# Exploring a nanobody interface with a Xanthomonadaceae peptide

Our target is a putative modified peptide from Xanthomonadaceae, and the site we are looking at lies mostly on its helices. Our binder is a nanobody of 124 residues. All structures and binding effects here are computed, not measured.

The target sequence: MSSPSHAPLPTDIADRLLELLSTDDAFRQVFQKNPTAALSELGYEPARIQLESQDGPPGQGSAFYCMTSQQLASKEEIIQARKELAGHLAATGNHHVVFCFEAGKIASRVSRK

The starting nanobody: DVQLVESGGGLVHPGGSLRLSCAASGRTDGIIYMGWFRQAPGKDREFVAAILWKPGLAYYADSVQGRFTISRDNDKNSVYLQMNSLKPEDTAVYYCAAKVLKGASSPHYFPTYWGRGTQVTVSS

A model of the two together, with the target as the first chain:
Amino acid sequence: MSSPSHAPLPTDIADRLLELLSTDDAFRQVFQKNPTAALSELGYEPARIQLESQDGPPGQGSAFYCMTSQQLASKEEIIQARKELAGHLAATGNHHVVFCFEAGKIASRVSRK
Amino acid sequence: DVQLVESGGGLVHPGGSLRLSCAASGRTDGIIYMGWFRQAPGKDREFVAAILWKPGLAYYADSVQGRFTISRDNDKNSVYLQMNSLKPEDTAVYYCAAKVLKGASSPHYFPTYWGRGTQVTVSS
Repeated sequence: MSSPSHAPLPTDIADRLLELLSTDDAFRQVFQKNPTAALSELGYEPARIQLESQDGPPGQGSAFYCMTSQQLASKEEIIQARKELAGHLAATGNHHVVFCFEAGKIASRVSRK
Repeated sequence: DVQLVESGGGLVHPGGSLRLSCAASGRTDGIIYMGWFRQAPGKDREFVAAILWKPGLAYYADSVQGRFTISRDNDKNSVYLQMNSLKPEDTAVYYCAAKVLKGASSPHYFPTYWGRGTQVTVSS
């Protein structure tokens, strides 16, 4: 698949997302089940547009697929990696999907050190 | 800000049903979700159900999935929690909550507004 990685999030959308994922149990459940719906609620227009054409969680090939997780990283893990996550979410991604919110995987997924 | 008024709690036998209501008033622009949390004695407050305000999509804690239904009234800023097949472990104070995005720029502020709570008791 030659599709690009995730679309970059505006800095304010990434900040809203990371704040809620680190503090709000209900929002974390929404995001884990459907990242597109969660981003739409935060005012991210491309997510709103995609949600109108598809209600379920994003599949492979979607710009939001990299935000899916089998187990959402804990609040603590997100807090610890918040700066790196913000940079990752705002940057133009590489050509490979990176599941940056998978529990236990954030540091390895958003950093090459 | 947002004011939340709950109703519908009470005493019910196991297997019974109750319907909780919550009316929101005040400055309701910016609501991200409304929902329900509960707190049993000696336990932390826990998430029960939420409905995203714009798309109207509902989400549930695993412990209530299939038994509880959250809905909203588009003509009023009200949400409802239909609770079926109630069990003694559902006994708790149920709180209506509204999560609101405030602030046009960083840092963003996400206050939660809470109702006063309504007691639900499931007992023989």

Numbering runs sequentially along each chain, without an antibody scheme. The target's site mixes charged residues, including Arg16, Asp24, Lys33 and Glu41, with nonpolar ones such as Leu20, Ala26, Val30 and Ala37. Each mutation is made in the nanobody and judged against the current lead, our best design so far.

## P55L

With P55L in place, predicted binding rises. In CDR2, Pro55 rests against the target's Leu51. Leucine keeps that contact, reaches Ala37 and forms a backbone hydrogen bond to Glu41. The binder's Trp53 also gains a backbone hydrogen bond to Glu41, while its Ile32 loses contact with that residue.

Leucine offers more nonpolar reach than proline and frees a backbone NH, and either could help. This mutant becomes the current lead.

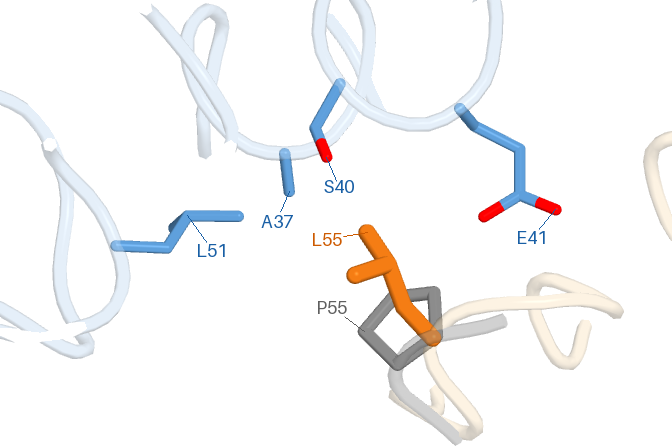
P55L near the target's Ala37, Ser40, Glu41 and Leu51, with the old side chain in gray, the new one in orange and target residues in blue. Dashes in these pictures mark polar contacts in a single prediction; only those that persist from model to model count as bonds in the text.

## Y33H

Against this target, Y33H is predicted to reduce affinity sharply. Tyr33, in CDR1, hydrogen-bonds to the target's Asp24 and lies against both Asp24 and Ala26. Histidine retains the hydrogen bond but gives up the packing, and a new bond from the binder's His108 to the backbone of target Asp12 does not compensate. The larger ring appears to matter as well as the polar tip.

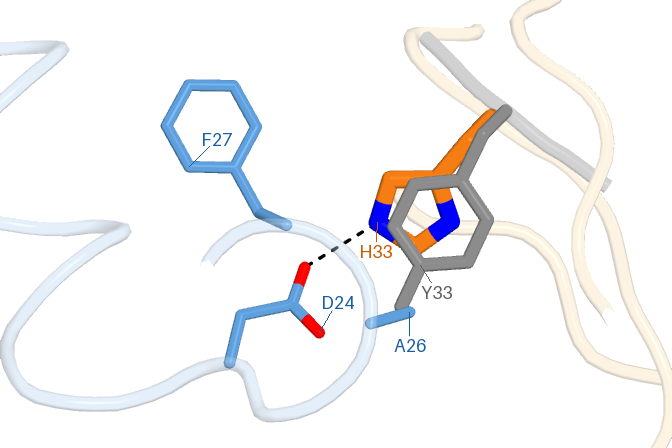
Y33H beside the target's Asp24, Ala26 and Phe27.

## K99R

Once K99R is made, the modelled interaction weakens. Lys99, in CDR3, forms a salt bridge with the target's Asp24 and leans on Leu20 and Asp24. Arginine does the same, so the contacts do not explain the loss. Its broader head may fit less comfortably, and we keep lysine.

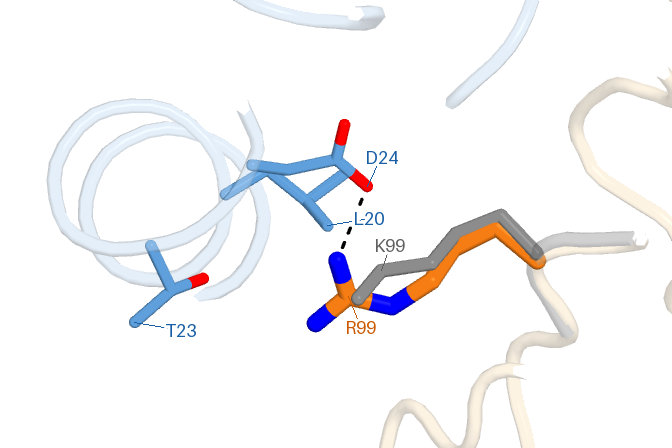
K99R with the target's Leu20, Thr23 and Asp24.

## L52V

We change the binder by L52V, and predicted binding is badly impaired. Leu52, in CDR2, nestles against the target's Val30, Ala37 and Glu41. Valine still meets Val30 and Glu41 but no longer reaches Ala37. Both side chains are nonpolar, so length and shape are the likely issue.

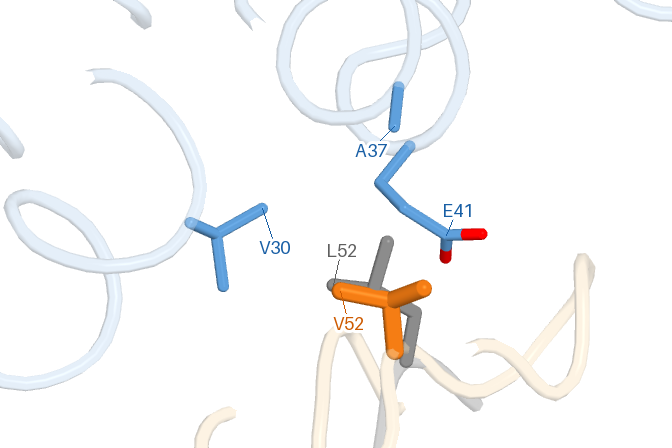
L52V facing the target's Val30, Ala37 and Glu41.

## L52E

Carrying L52E, the nanobody is expected to bind far more weakly than the current lead. The model cannot place this mutant reliably, so we have no new contacts to read. Plausibly, a carboxylate is unwelcome against the target's nonpolar Val30 and Ala37, and next to the like charge of Glu41.

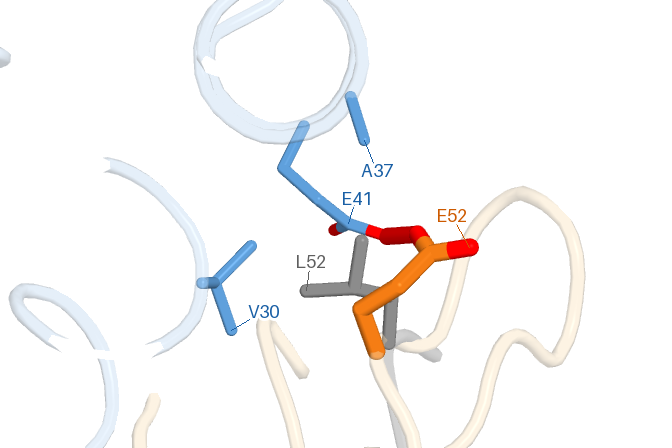
L52E, with the target's Val30, Ala37 and Glu41 drawn.

## K54I

Next we evaluate K54I, which is predicted to bind about as strongly as the current lead. In this CDR2 position, lysine and isoleucine both touch the target's Glu41 and make a backbone hydrogen bond to it. We might expect lysine's charge to matter beside a glutamate, but it forms no salt bridge there and seems dispensable. With nothing gained, Lys54 stays.

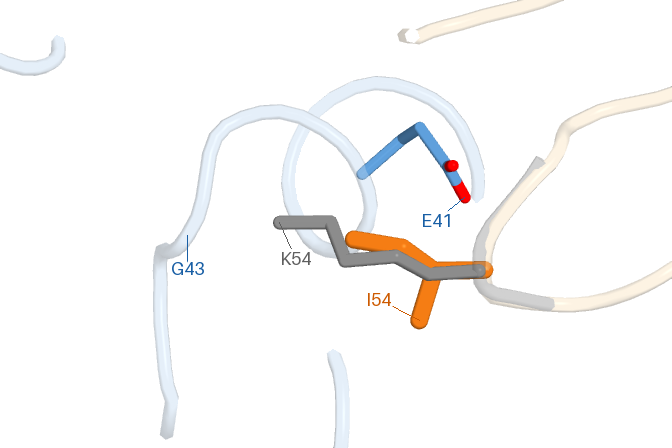
K54I near the target's Glu41 and Gly43.

## L52G

With L52G in place, computed binding falls steeply. Glycine has no side chain to offer the target's Val30 and Ala37, and it only grazes Glu41. The binder's Leu55 also comes away from the target's Leu51, which suggests that Leu52 helps seat the surrounding loop.

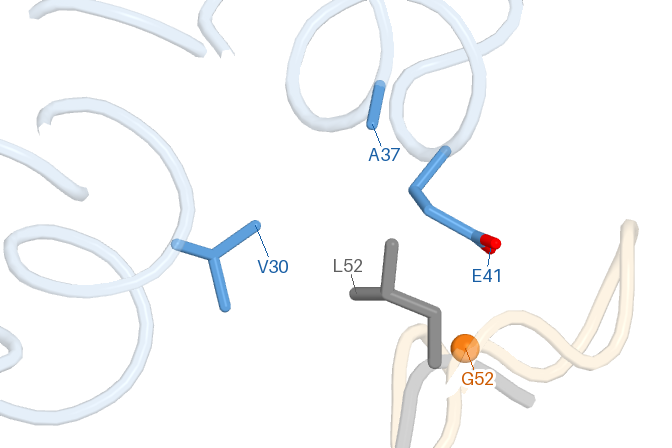
L52G opposite the target's Val30, Ala37 and Glu41.

## I32P

In the modelled complex, I32P is a strongly affinity-reducing mutation. In the current lead, Ile32 of CDR1 sits against the target's Phe27. Proline loses that contact and merely brushes Glu41, although the binder's Tyr33 now meets Phe27. We seem to have lost useful nonpolar packing, and proline's constrained backbone may add to the cost.

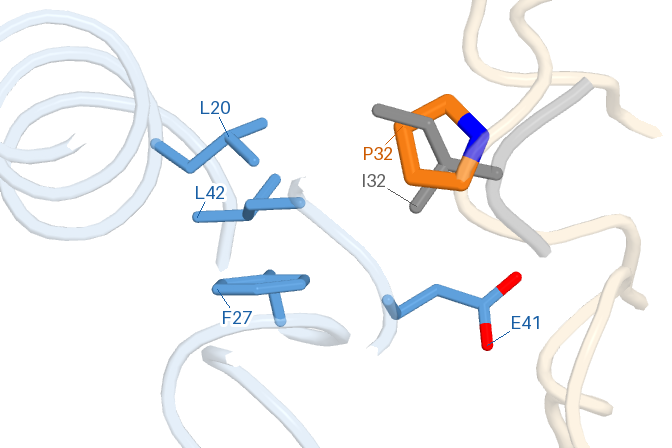
I32P among the target's Leu20, Phe27, Glu41 and Leu42.

## I32Q

Once I32Q is made, the predicted interaction is undermined, though less than with proline. Glutamine also leaves the target's Phe27, making only faint contact with Glu41 and Leu42. The binder's Leu55 picks up the target's Ser40, but that is not enough. Both replacements point to the value of a branched nonpolar side chain against Phe27, so Ile32 stays.

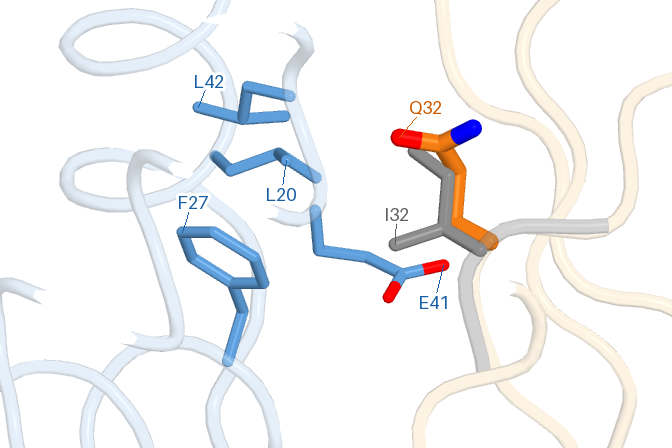
I32Q with the target's Leu20, Phe27, Glu41 and Leu42.

## Y59F

We introduce Y59F, and what follows is an enhancement of predicted binding. In CDR2, either ring lies against the target's Val30, Lys33 and Asn34, so the contacts alone do not account for the gain. Tyrosine's hydroxyl shows no hydrogen bond to the target, and removing it may avoid the cost of partly burying a polar group. The current lead now carries P55L/Y59F.

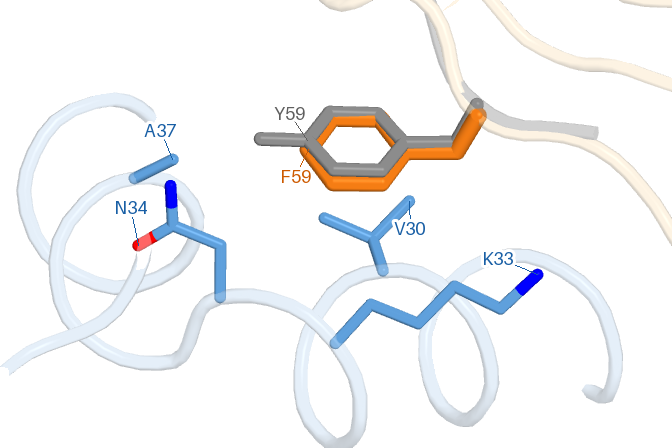
Y59F alongside the target's Val30, Lys33, Asn34 and Ala37.

## H108Y

Carrying H108Y, the nanobody is predicted to bind much as the current lead does. Histidine and tyrosine at this CDR3 position both rest on the target's Asp15 and Arg16. Either ring seems able to cover this charged surface, and we retain His108.

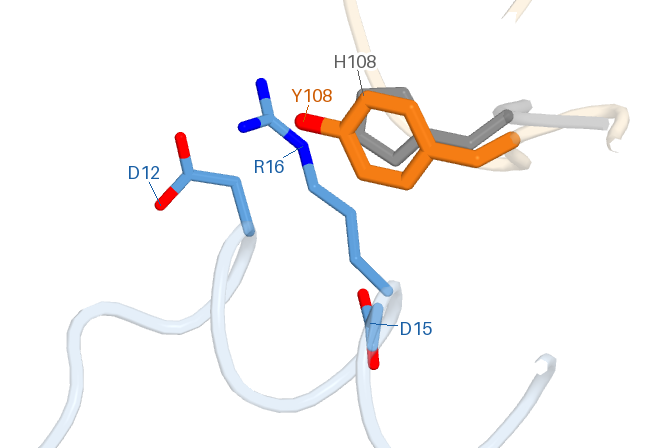
H108Y near the target's Asp12, Asp15 and Arg16.

## Y109L

When we evaluate Y109L, the mutant matches the current lead in computed binding. Neither tyrosine nor leucine at this CDR3 position makes lasting contact with the target, which probably explains the indifference. The binder's Ile32 picks up the target's Glu41 without any clear benefit, and Tyr109 remains.

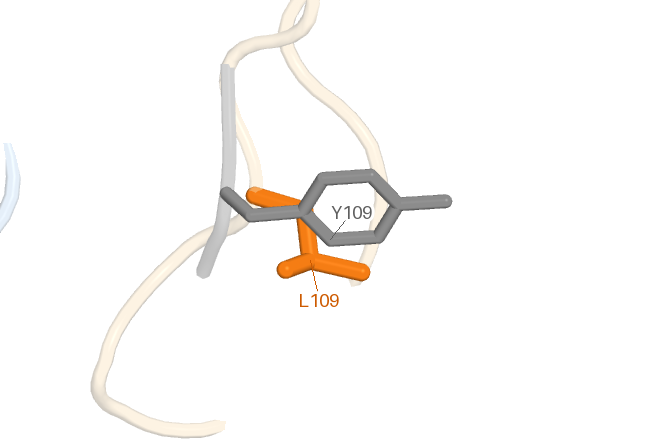
Y109L, with no target residue close enough to be drawn.

## W53H

With W53H in place, predicted binding stays level. Trp53, in CDR2, engages the target's Glu41 through a backbone hydrogen bond, and histidine preserves it. As at position 54, the bond survives a change of side chain, so the large indole appears to add little. We leave Trp53 in place.

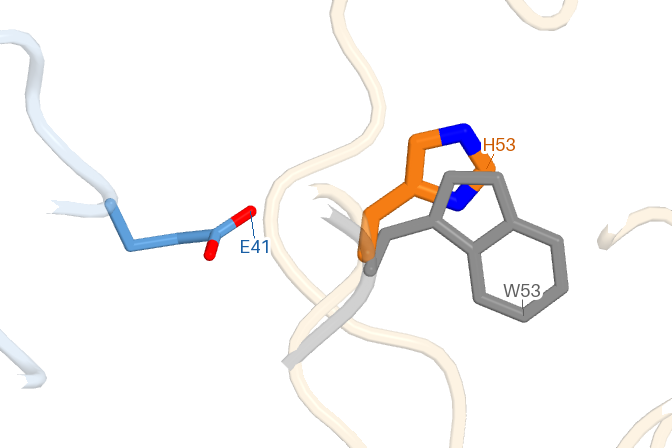
W53H next to the target's Glu41.

## L57S

For the complex with the target, L57S is predicted to be affinity-neutral. Leu57, in CDR2, only skims the target's Ala37, and serine makes no consistent contact at all. Unlike Leu52, this leucine seems too peripheral for its loss to matter. The current lead is unchanged.

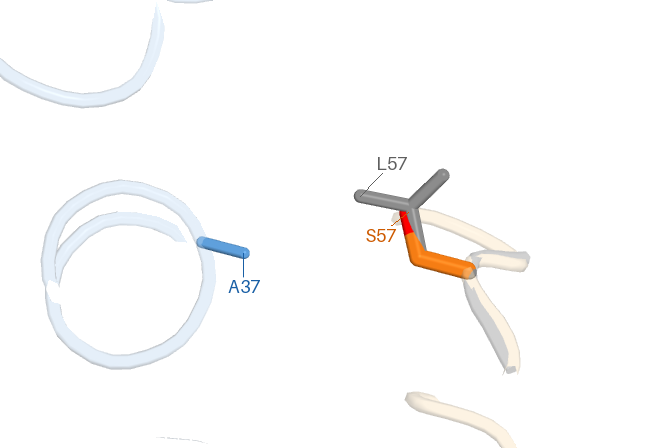
L57S near the target's Ala37.

## Y33N

Once Y33N is made, the computed interaction is severely weakened. No dependable bound arrangement emerges, so we cannot say which contacts survive. Asparagine can form hydrogen bonds, but it is much shorter than tyrosine and has no ring. Together with the histidine mutant, this suggests that the position needs both reach to the target's Asp24 and bulk against Ala26.

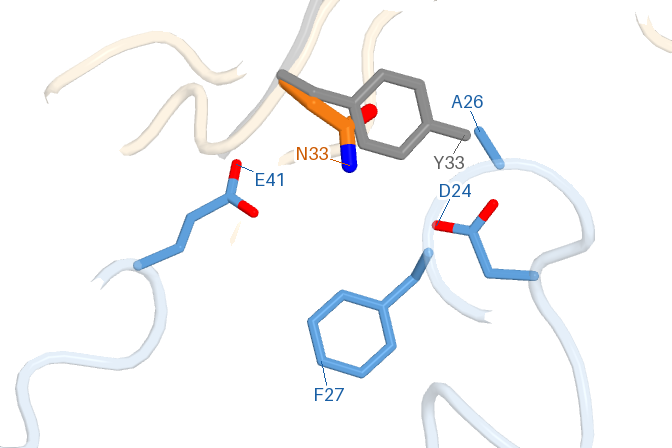
Y33N, with the target's Asp24, Ala26, Phe27 and Glu41 drawn.

## L52Y

We change the binder by L52Y, and predicted binding suffers heavily. Tyrosine keeps the target's Val30 and Glu41, loses Ala37, reaches Phe27 and hydrogen-bonds to the backbone of Ala26 and Phe27.

The effects spread. The binder's Leu55, Phe59 and His108 find new contacts, while its Ile32, Phe37 and Phe47 lose theirs with the target's Phe27, Ala26 and Gln29, respectively. The bulky ring appears to shift a well-fitted interface, at a cost the new hydrogen bonds do not repay.

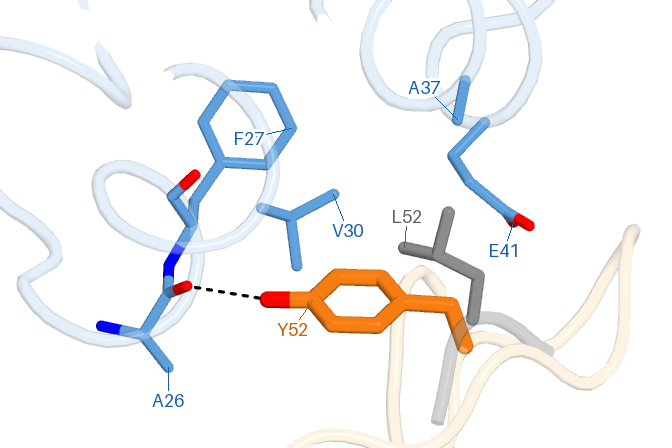
L52Y among the target's Ala26, Phe27, Val30, Ala37 and Glu41.

## The resulting nanobody

Our best design is P55L/Y59F. It is predicted to bind far better than the starting nanobody, and its interface is modelled with confidence.

Its sequence: DVQLVESGGGLVHPGGSLRLSCAASGRTDGIIYMGWFRQAPGKDREFVAAILWKLGLAFYADSVQGRFTISRDNDKNSVYLQMNSLKPEDTAVYYCAAKVLKGASSPHYFPTYWGRGTQVTVSS

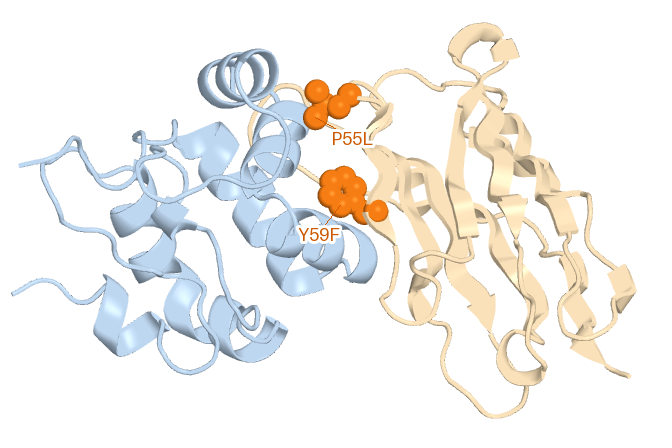
The whole final complex, with the target in pale blue, the binder in pale orange and the side chains that differ from the start as orange spheres.

## What this target wants from a binder

The predictions favor closely fitted nonpolar side chains over the target's Phe27, Val30 and Ala37. On the binder, that means isoleucine at 32, leucine at 52, leucine at 55 reaching toward the target's Leu51, and phenylalanine at 59. Position 52 is especially exacting, since smaller, larger and acidic replacements all fare much worse.

At the target's Asp24, the predictions favor the binder's Tyr33, which combines a hydrogen bond with ring packing, and Lys99, which supplies a salt bridge. The target's Glu41 is held by backbone hydrogen bonds from binder positions 53 to 55.

Other modelled contacts go untested. The binder's framework Phe37 and Phe47 meet the target's Ala26, its Tyr60 and Asp62 engage Lys33, and its Leu101 and Phe110 lie against Arg16.

Binder positions 53, 54, 57, 108 and 109 each tolerate the replacement tried, without predicted gain. What the predictions advise against is changing the size or polarity of Leu52, shrinking Tyr33, putting proline or glutamine at 32, or treating arginine as equivalent to Lys99.